Client: The target is a PqqD family protein from an unclassified Sphingomonas. Its site is a helical surface with adjoining loops, and the binder is an antibody Fv.

Target sequence: MTLAPSAVLSRSATLIEAEVDDELLGLHIDSGLCYGLNATAAAIWNRIATPLRFDTLVDWLVDEFSVAHDQCVVEASALIAELAADGLIRIDGDPAH

Starting design: VH: QVQLTESGPGLVAPSQSLSITCTVSGFSLSEDRVHWVRQPPGKGLEWLVVIEHDGDTDYNSALKSRLSISKDNSKSQVFLKMNSLQTDDTAMYYCARNKSMSYWGQGTTLTVSS VL: DIELTQSPATLSVTPGDSVSLSCRASQSVDEGLHWYQQKSHESPRLLIKYVNTRHSGIPSRFSGSGSGTDFTLSINSVETEDFGMYFCQQNEDYPATFGGGTKLEIK

Modelled complex:
Amino acid sequence: MTLAPSAVLSRSATLIEAEVDDELLGLHIDSGLCYGLNATAAAIWNRIATPLRFDTLVDWLVDEFSVAHDQCVVEASALIAELAADGLIRIDGDPAH
Amino acid sequence: QVQLTESGPGLVAPSQSLSITCTVSGFSLSEDRVHWVRQPPGKGLEWLVVIEHDGDTDYNSALKSRLSISKDNSKSQVFLKMNSLQTDDTAMYYCARNKSMSYWGQGTTLTVSS
Amino acid sequence: DIELTQSPATLSVTPGDSVSLSCRASQSVDEGLHWYQQKSHESPRLLIKYVNTRHSGIPSRFSGSGSGTDFTLSINSVETEDFGMYFCQQNEDYPATFGGGTKLEIK
Repeated sequence: MTLAPSAVLSRSATLIEAEVDDELLGLHIDSGLCYGLNATAAAIWNRIATPLRFDTLVDWLVDEFSVAHDQCVVEASALIAELAADGLIRIDGDPAH
Repeated sequence: QVQLTESGPGLVAPSQSLSITCTVSGFSLSEDRVHWVRQPPGKGLEWLVVIEHDGDTDYNSALKSRLSISKDNSKSQVFLKMNSLQTDDTAMYYCARNKSMSYWGQGTTLTVSS
Repeated sequence: DIELTQSPATLSVTPGDSVSLSCRASQSVDEGLHWYQQKSHESPRLLIKYVNTRHSGIPSRFSGSGSGTDFTLSINSVETEDFGMYFCQQNEDYPATFGGGTKLEIK
């Protein structure tokens, strides 16, 4: 459901990126697949250019977007799970993943 | 617009207790955390305590026995109490919002003197 | 508690110089390292959060770098408004701690 606070997030794909407003268009160079990342997904993608703990990511998102902490935990977990299912993000150190 | 405003007694005698209030606006105390930080005249910053969105707290190790923090979400107020005041507790007292402390109040001066 | 050691204690420069301020942590603080400016009689002002992210409204001449235990605040081409105190702070692990500060002063 939600990610463990100590889970470590990293990119698991290399994209050729173009910013359009707050969103990101990405081309996966090996597969040729294109991805559209909305503003929130783009923010997460940009922040995990280097490996990052989930609790640190949540703190950053709350700071940057002035959102409620518990809602951010739920929404970020769901979005990260989607990106992981697409093969874009790797989750380490979460027993449920 | 996020704002924090500290208010307190100004002058207190040694051995007495401090009670100061941080009044916040532009966010709910149920959504994010508030810190207290102090600065003695001409000296650096010292973190005192945090109260989290859910009411959990963490304290400065050296001051834990003298400090307590609480809040009233419905009044948008955070309360700091410190017992057994001494002259070296004389400082500017600030409250600040969020993990990176990106929002600060203007501070309230406490002088501990006979 | 995690101790933060800032150096130098005082840095005297002429406007237009570029400078680097150091903050060393007694143990890893991952990315929970932040930088603040404080001018006389003012509240601290967040400059850089999470090692290298400029806070909204902070001029691009300010940048942060580092990892683990060694961190640097860089000011490219110091302006007269930049003189004052600079503090690093970690809150990766509570209790949060501040460095002792670096005073940036006019030569």

How do they meet?

Consultant: All structures and changes in binding here are predictions, not measurements. Numbering runs sequentially along each chain, not by an antibody scheme. The site includes the acidic target residues Asp59, Asp63, Glu64 and Asp70, along with Arg47 and Trp60. Facing it are the heavy chain's CDR loops and the light chain's CDR-L1, CDR-L2 and adjacent framework.

Client: Is light Lys49Thr a gain-of-affinity substitution?

Consultant: No, it reduces predicted affinity. This framework lysine forms a salt bridge with target Glu64. Threonine is short and uncharged, so losing that pairing is a plausible cause, although the variant cannot be placed reliably on the target. The starting design remains the baseline.

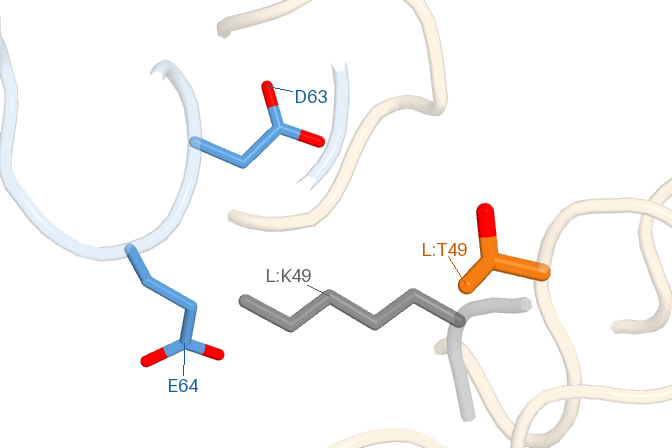
Light Lys49Thr beside target Asp63 and Glu64, with the old side chain gray, the new one orange and target residues blue. Here and below, any dashes link polar atoms that lie close in one sampled model; the description keeps to bonds found in a majority of the models.

Client: Is binding to the target worse or better with light Gly32Leu?

Consultant: Far better, by prediction. Glycine at this CDR-L1 position has no consistent target contact, while leucine just grazes target Thr56. Light Thr53 also gains a hydrogen bond to target Trp60. So little new contact hardly explains so large a gain; leucine may also steady the loop. This variant becomes the baseline.

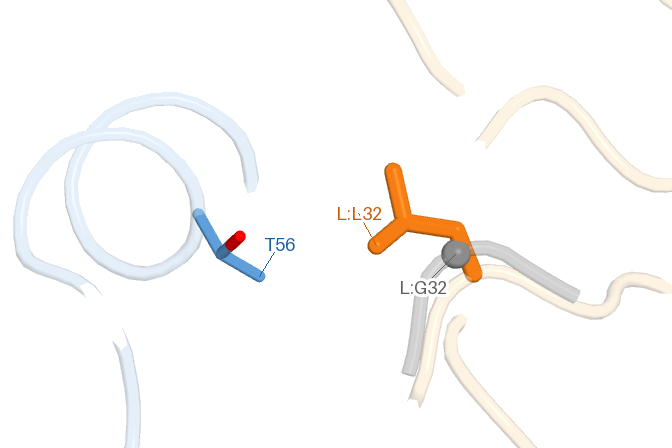
Light Gly32Leu beside target Thr56.

Client: Is heavy Ser100Arg likely to be harmful to binding?

Consultant: Yes, it is predicted to be very harmful. This CDR-H3 serine hydrogen-bonds to target Asp63 through both backbone and side chain. Arginine might seem a natural partner for aspartate, but no dependable complex emerges, suggesting that it is too bulky here.

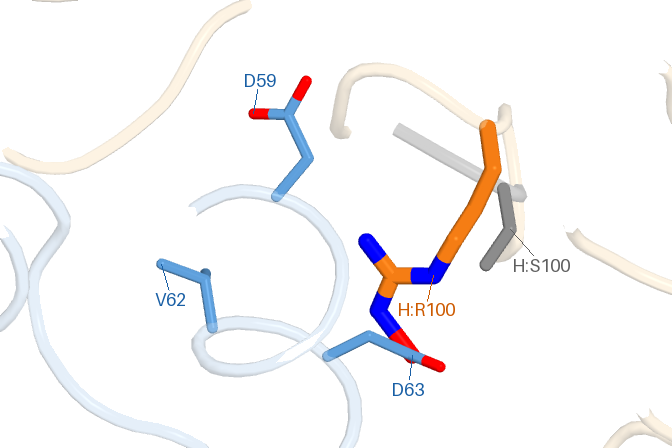
Heavy Ser100Arg with target Asp59, Val62 and Asp63.

Client: Does heavy Ser100Glu/light Glu31Lys render the binder less effective at binding the target?

Consultant: Yes, far less effective in the predictions. In the baseline, light Glu31 of CDR-L1 only brushes target Arg47, Thr50 and Leu52, while heavy Ser100 bonds to target Asp63. The new glutamate could repel Asp63, and the lysine could repel Arg47. The variant's placement is uncertain, and the effects cannot be separated.

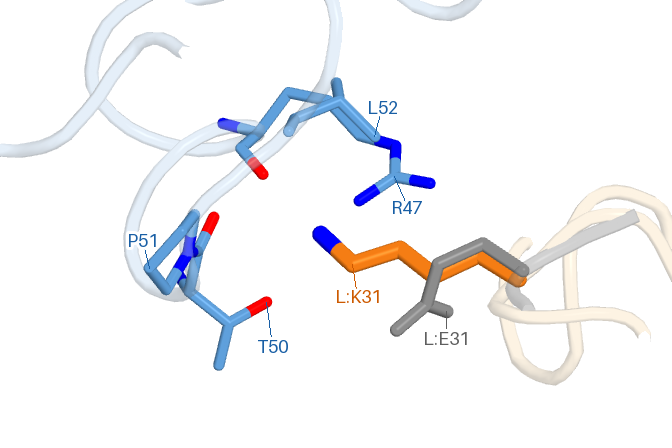
Light Glu31Lys, laid onto the baseline's pose, with target Arg47, Thr50, Pro51 and Leu52.

Client: How does heavy Glu31Gln/Arg33Tyr look for binding?

Consultant: Poor; modelled binding deteriorates sharply. Both positions lie in CDR-H1. Glutamine keeps the glutamate's contact with target Ala68 and a bond to the His69 backbone, and adds hydrogen bonds to Asp70. Tyrosine replaces the arginine's salt bridge to target Asp59 with packing and a hydrogen bond.

Elsewhere, heavy Lys99 gains a salt bridge to Asp59 but loses its backbone bond to target Asp63, and heavy His53 loses its bond to Asp70. The losses apparently outweigh the gains, though neither substitution can be blamed alone.

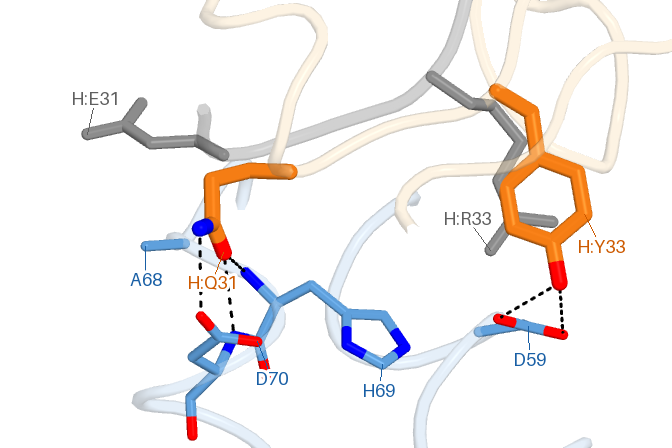
Heavy Glu31Gln/Arg33Tyr with target Asp59, Ala68, His69 and Asp70.

Client: What happens to binding when the binder carries heavy Ser100Ile/light Tyr50Pro?

Consultant: It is expected to deteriorate greatly. Light Tyr50, in CDR-L2, rests against target Thr56, Asp59, Trp60 and Asp63 and, like heavy Ser100, hydrogen-bonds to Asp63. Neither new side chain can donate a hydrogen bond, and proline may distort the loop. That could explain why the variant finds no clear position on the target.

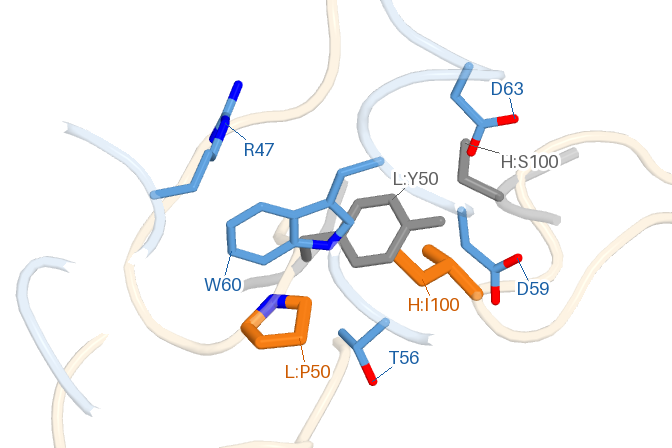
Heavy Ser100Ile/light Tyr50Pro with target Arg47, Thr56, Asp59, Trp60 and Asp63.

Client: Is light Leu32Ile/Tyr50Asn a gain-of-affinity pair?

Consultant: No, computed affinity falls steeply. Leucine's slight contact with target Thr56 and tyrosine's broad contact with the helix give way to an unresolved interface. Asparagine cannot cover the surface that an aromatic ring does, but isoleucine's different branching may matter too.

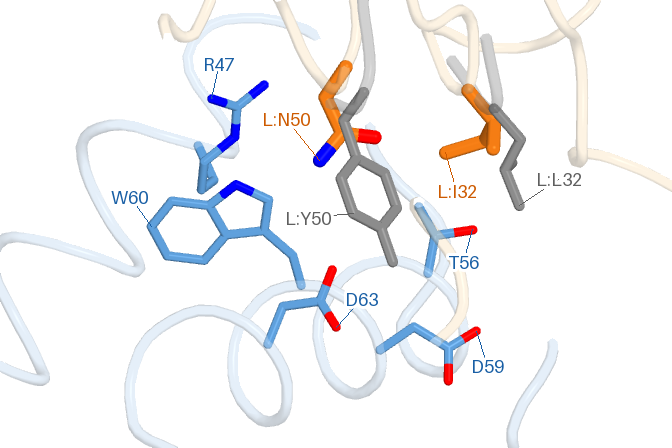
Light Leu32Ile/Tyr50Asn with target Arg47, Thr56, Asp59, Trp60 and Asp63.

Client: Is binding worse or better with light Tyr50Ser alone?

Consultant: Much worse, as modelled, and with no trustworthy arrangement of the complex. Serine retains a hydroxyl, but probably can neither reach target Asp63 nor replace the ring against Thr56, Asp59 and Trp60. Losing this tyrosine is damaging by itself. The baseline still carries only light Gly32Leu.

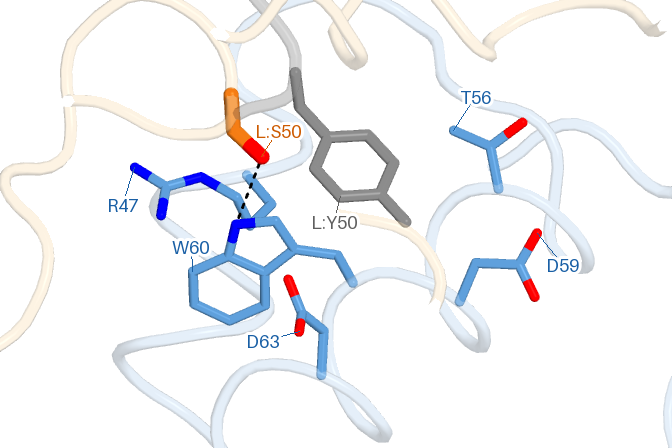
Light Tyr50Ser with target Arg47, Thr56, Asp59, Trp60 and Asp63.

Client: Is heavy Asp32Phe likely to be harmful to binding?

Consultant: No, it is predicted to be beneficial. This CDR-H1 aspartate sits near target Asp63, another negative charge. Phenylalanine removes that charge and nestles against target Val62, Ser66 and Val67, so both reduced repulsion and hydrophobic contact may help.

Heavy Arg97 also gains a hydrogen bond to target Ser66, while light Leu32 and Lys49 settle against target Thr56 and Asp63, respectively. The substitution joins the baseline.

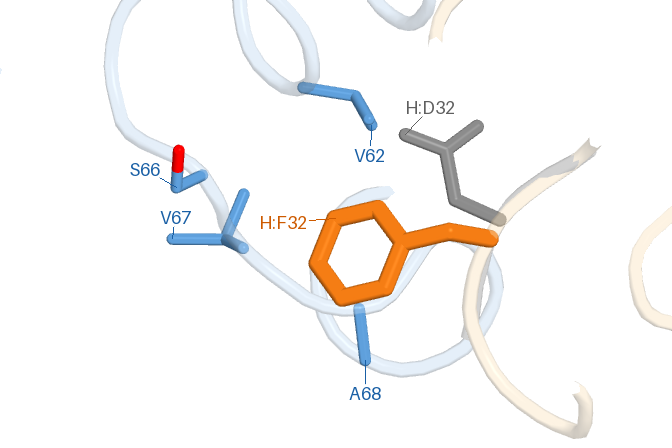
Heavy Asp32Phe with target Val62, Ser66, Val67 and Ala68.

Client: Does heavy Asn98Asp/light Glu31Gln render the binder less effective?

Consultant: No, more effective, according to the predictions. In the current baseline, light Glu31 forms a salt bridge with target Arg47 and touches Leu52. Glutamine instead hydrogen-bonds to target Arg47 and Thr50, and light Thr53 gains a bond to Arg47.

In CDR-H3, heavy Asp98 lies against target Asp63 as the asparagine does, but brings a like charge close. The light-chain change is easier to rationalize, yet neither is tested alone. Both enter the baseline.

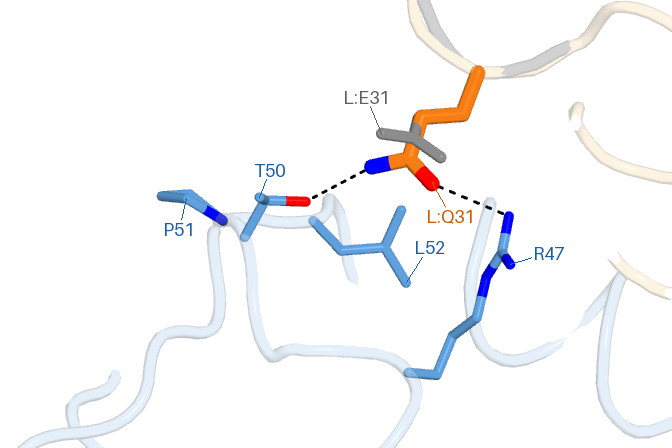
Light Glu31Gln with target Arg47, Thr50, Pro51 and Leu52.

Client: How does light Lys49Val look for binding?

Consultant: Poor, with a large predicted loss. Lysine lies against target Glu64 and pairs with its charge, whereas valine makes no lasting target contact. Light Asp30 also loses a salt bridge to target Arg53, and light Gln31 and Tyr50 lose hydrogen bonds to target Arg47. Together with the threonine result, this suggests that the position needs length and positive charge.

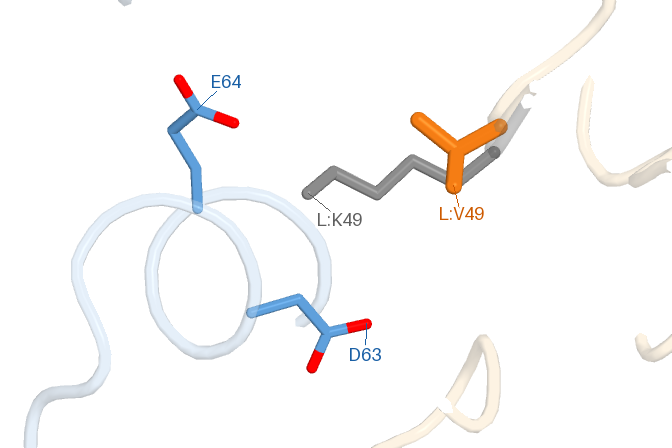
Light Lys49Val with target Asp63 and Glu64.

Client: What happens to binding when the binder carries heavy Ser100Tyr?

Consultant: Computed binding deteriorates severely. Tyrosine has a hydroxyl, as serine does, but holds it at the end of a large ring. It probably cannot fit where serine bonds to target Asp63, though the complex is too uncertain to show its contacts.

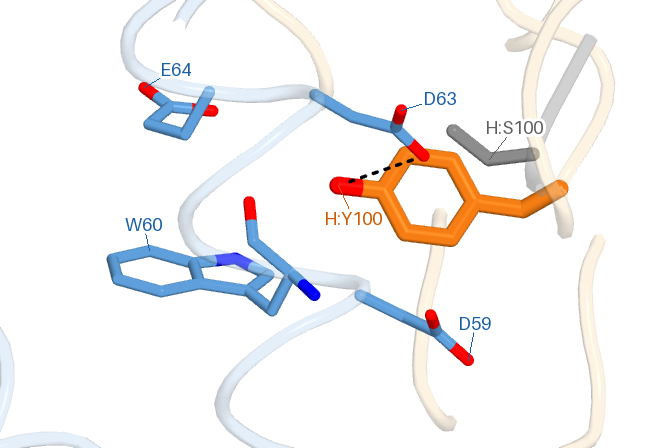
Heavy Ser100Tyr with target Asp59, Trp60, Asp63 and Glu64.

Client: Does heavy Ser100Asn/light Tyr50Val give a gain in affinity?

Consultant: No, it greatly reduces predicted affinity. Both original side chains bond to target Asp63, and in this baseline the tyrosine residue also bonds to target Arg47 and the Asp59 backbone. Valine lacks the ring and hydroxyl, while asparagine is larger than serine. Either could contribute, and no convincing binding geometry emerges.

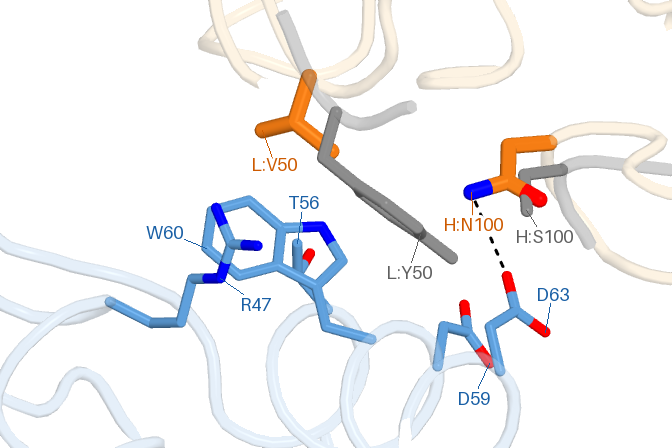
Heavy Ser100Asn/light Tyr50Val with target Arg47, Thr56, Asp59, Trp60 and Asp63.

Client: Is binding worse or better with heavy Lys99Arg?

Consultant: Neither; predicted binding is about unchanged. Arginine preserves this CDR-H3 lysine's contact with target Asp59 and its backbone bond to Asp63. It adds a salt bridge to Asp59, while light Thr53 loses its bond to target Arg47, and these changes may cancel. The baseline keeps lysine.

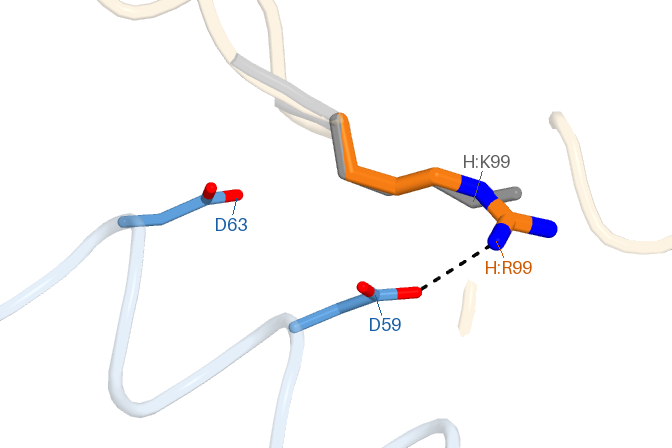
Heavy Lys99Arg with target Asp59 and Asp63.

Client: Is heavy Phe32Gly/Ser100Gly likely to be harmful to binding?

Consultant: Yes, it is expected to be harmful. Gly32 gives up the ring's contact with target Val62, Ser66 and Val67. Gly100 keeps the backbone bond to target Asp63 but lacks the side-chain bond. Light Asn52 and Thr53 lose bonds to target Arg47, although heavy Lys99 gains a salt bridge to target Asp59.

The decline is milder than in variants with larger residues at heavy position 100, which fits a cramped site, but it cannot be assigned to either glycine. The baseline stays.

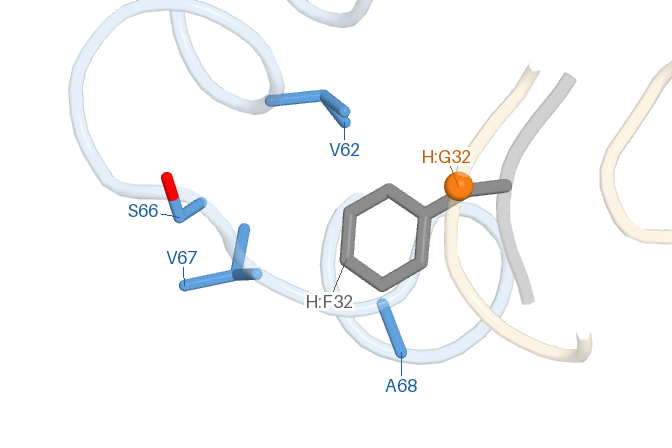
Heavy Phe32Gly with target Val62, Ser66, Val67 and Ala68.

Client: Which design is best overall?

Consultant: The one carrying heavy Asp32Phe/Asn98Asp and light Glu31Gln/Gly32Leu. It is predicted to bind far better than the starting design, with a confidently modelled interface.

Final design: VH: QVQLTESGPGLVAPSQSLSITCTVSGFSLSEFRVHWVRQPPGKGLEWLVVIEHDGDTDYNSALKSRLSISKDNSKSQVFLKMNSLQTDDTAMYYCARDKSMSYWGQGTTLTVSS VL: DIELTQSPATLSVTPGDSVSLSCRASQSVDQLLHWYQQKSHESPRLLIKYVNTRHSGIPSRFSGSGSGTDFTLSINSVETEDFGMYFCQQNEDYPATFGGGTKLEIK

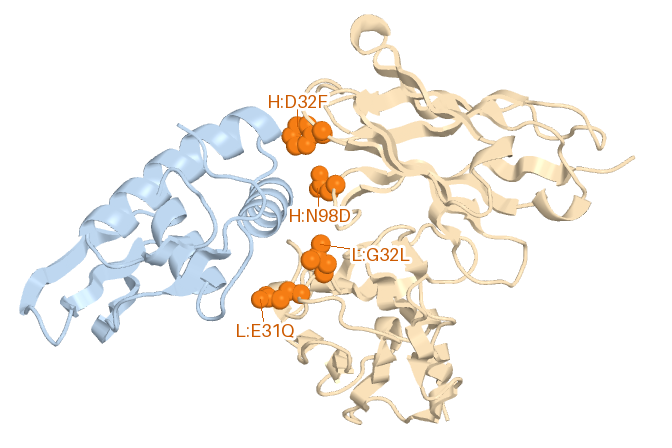
The whole final complex, with the target pale blue, the binder pale orange and side chains that differ from the start as orange spheres.

Client: What does this target want from a binder?

Consultant: The predictions favor hydrogen bonds around target Asp63, supplied by a small serine at heavy 100, the backbone of heavy 99, and a tyrosine at light 50 whose ring covers the helix. They favor positive side chains facing the neighboring acids: light Lys49 for target Glu64, and heavy Arg33 with either lysine or arginine at heavy 99 for target Asp59. Arg33, however, is never changed alone.

Hydrophobic side chains are favored at heavy 32, where phenylalanine meets target Val62 and Val67, and at light 32, where leucine meets target Thr56. Light Gln31, bonding to target Arg47 and Thr50, is supported only together with heavy Asp98.

The predictions argue against enlarging heavy Ser100, removing the ring of light Tyr50, or replacing light Lys49 with a short neutral residue. Even on this acidic surface, added positive charge is no guarantee of a gain, probably because the side chain must also fit.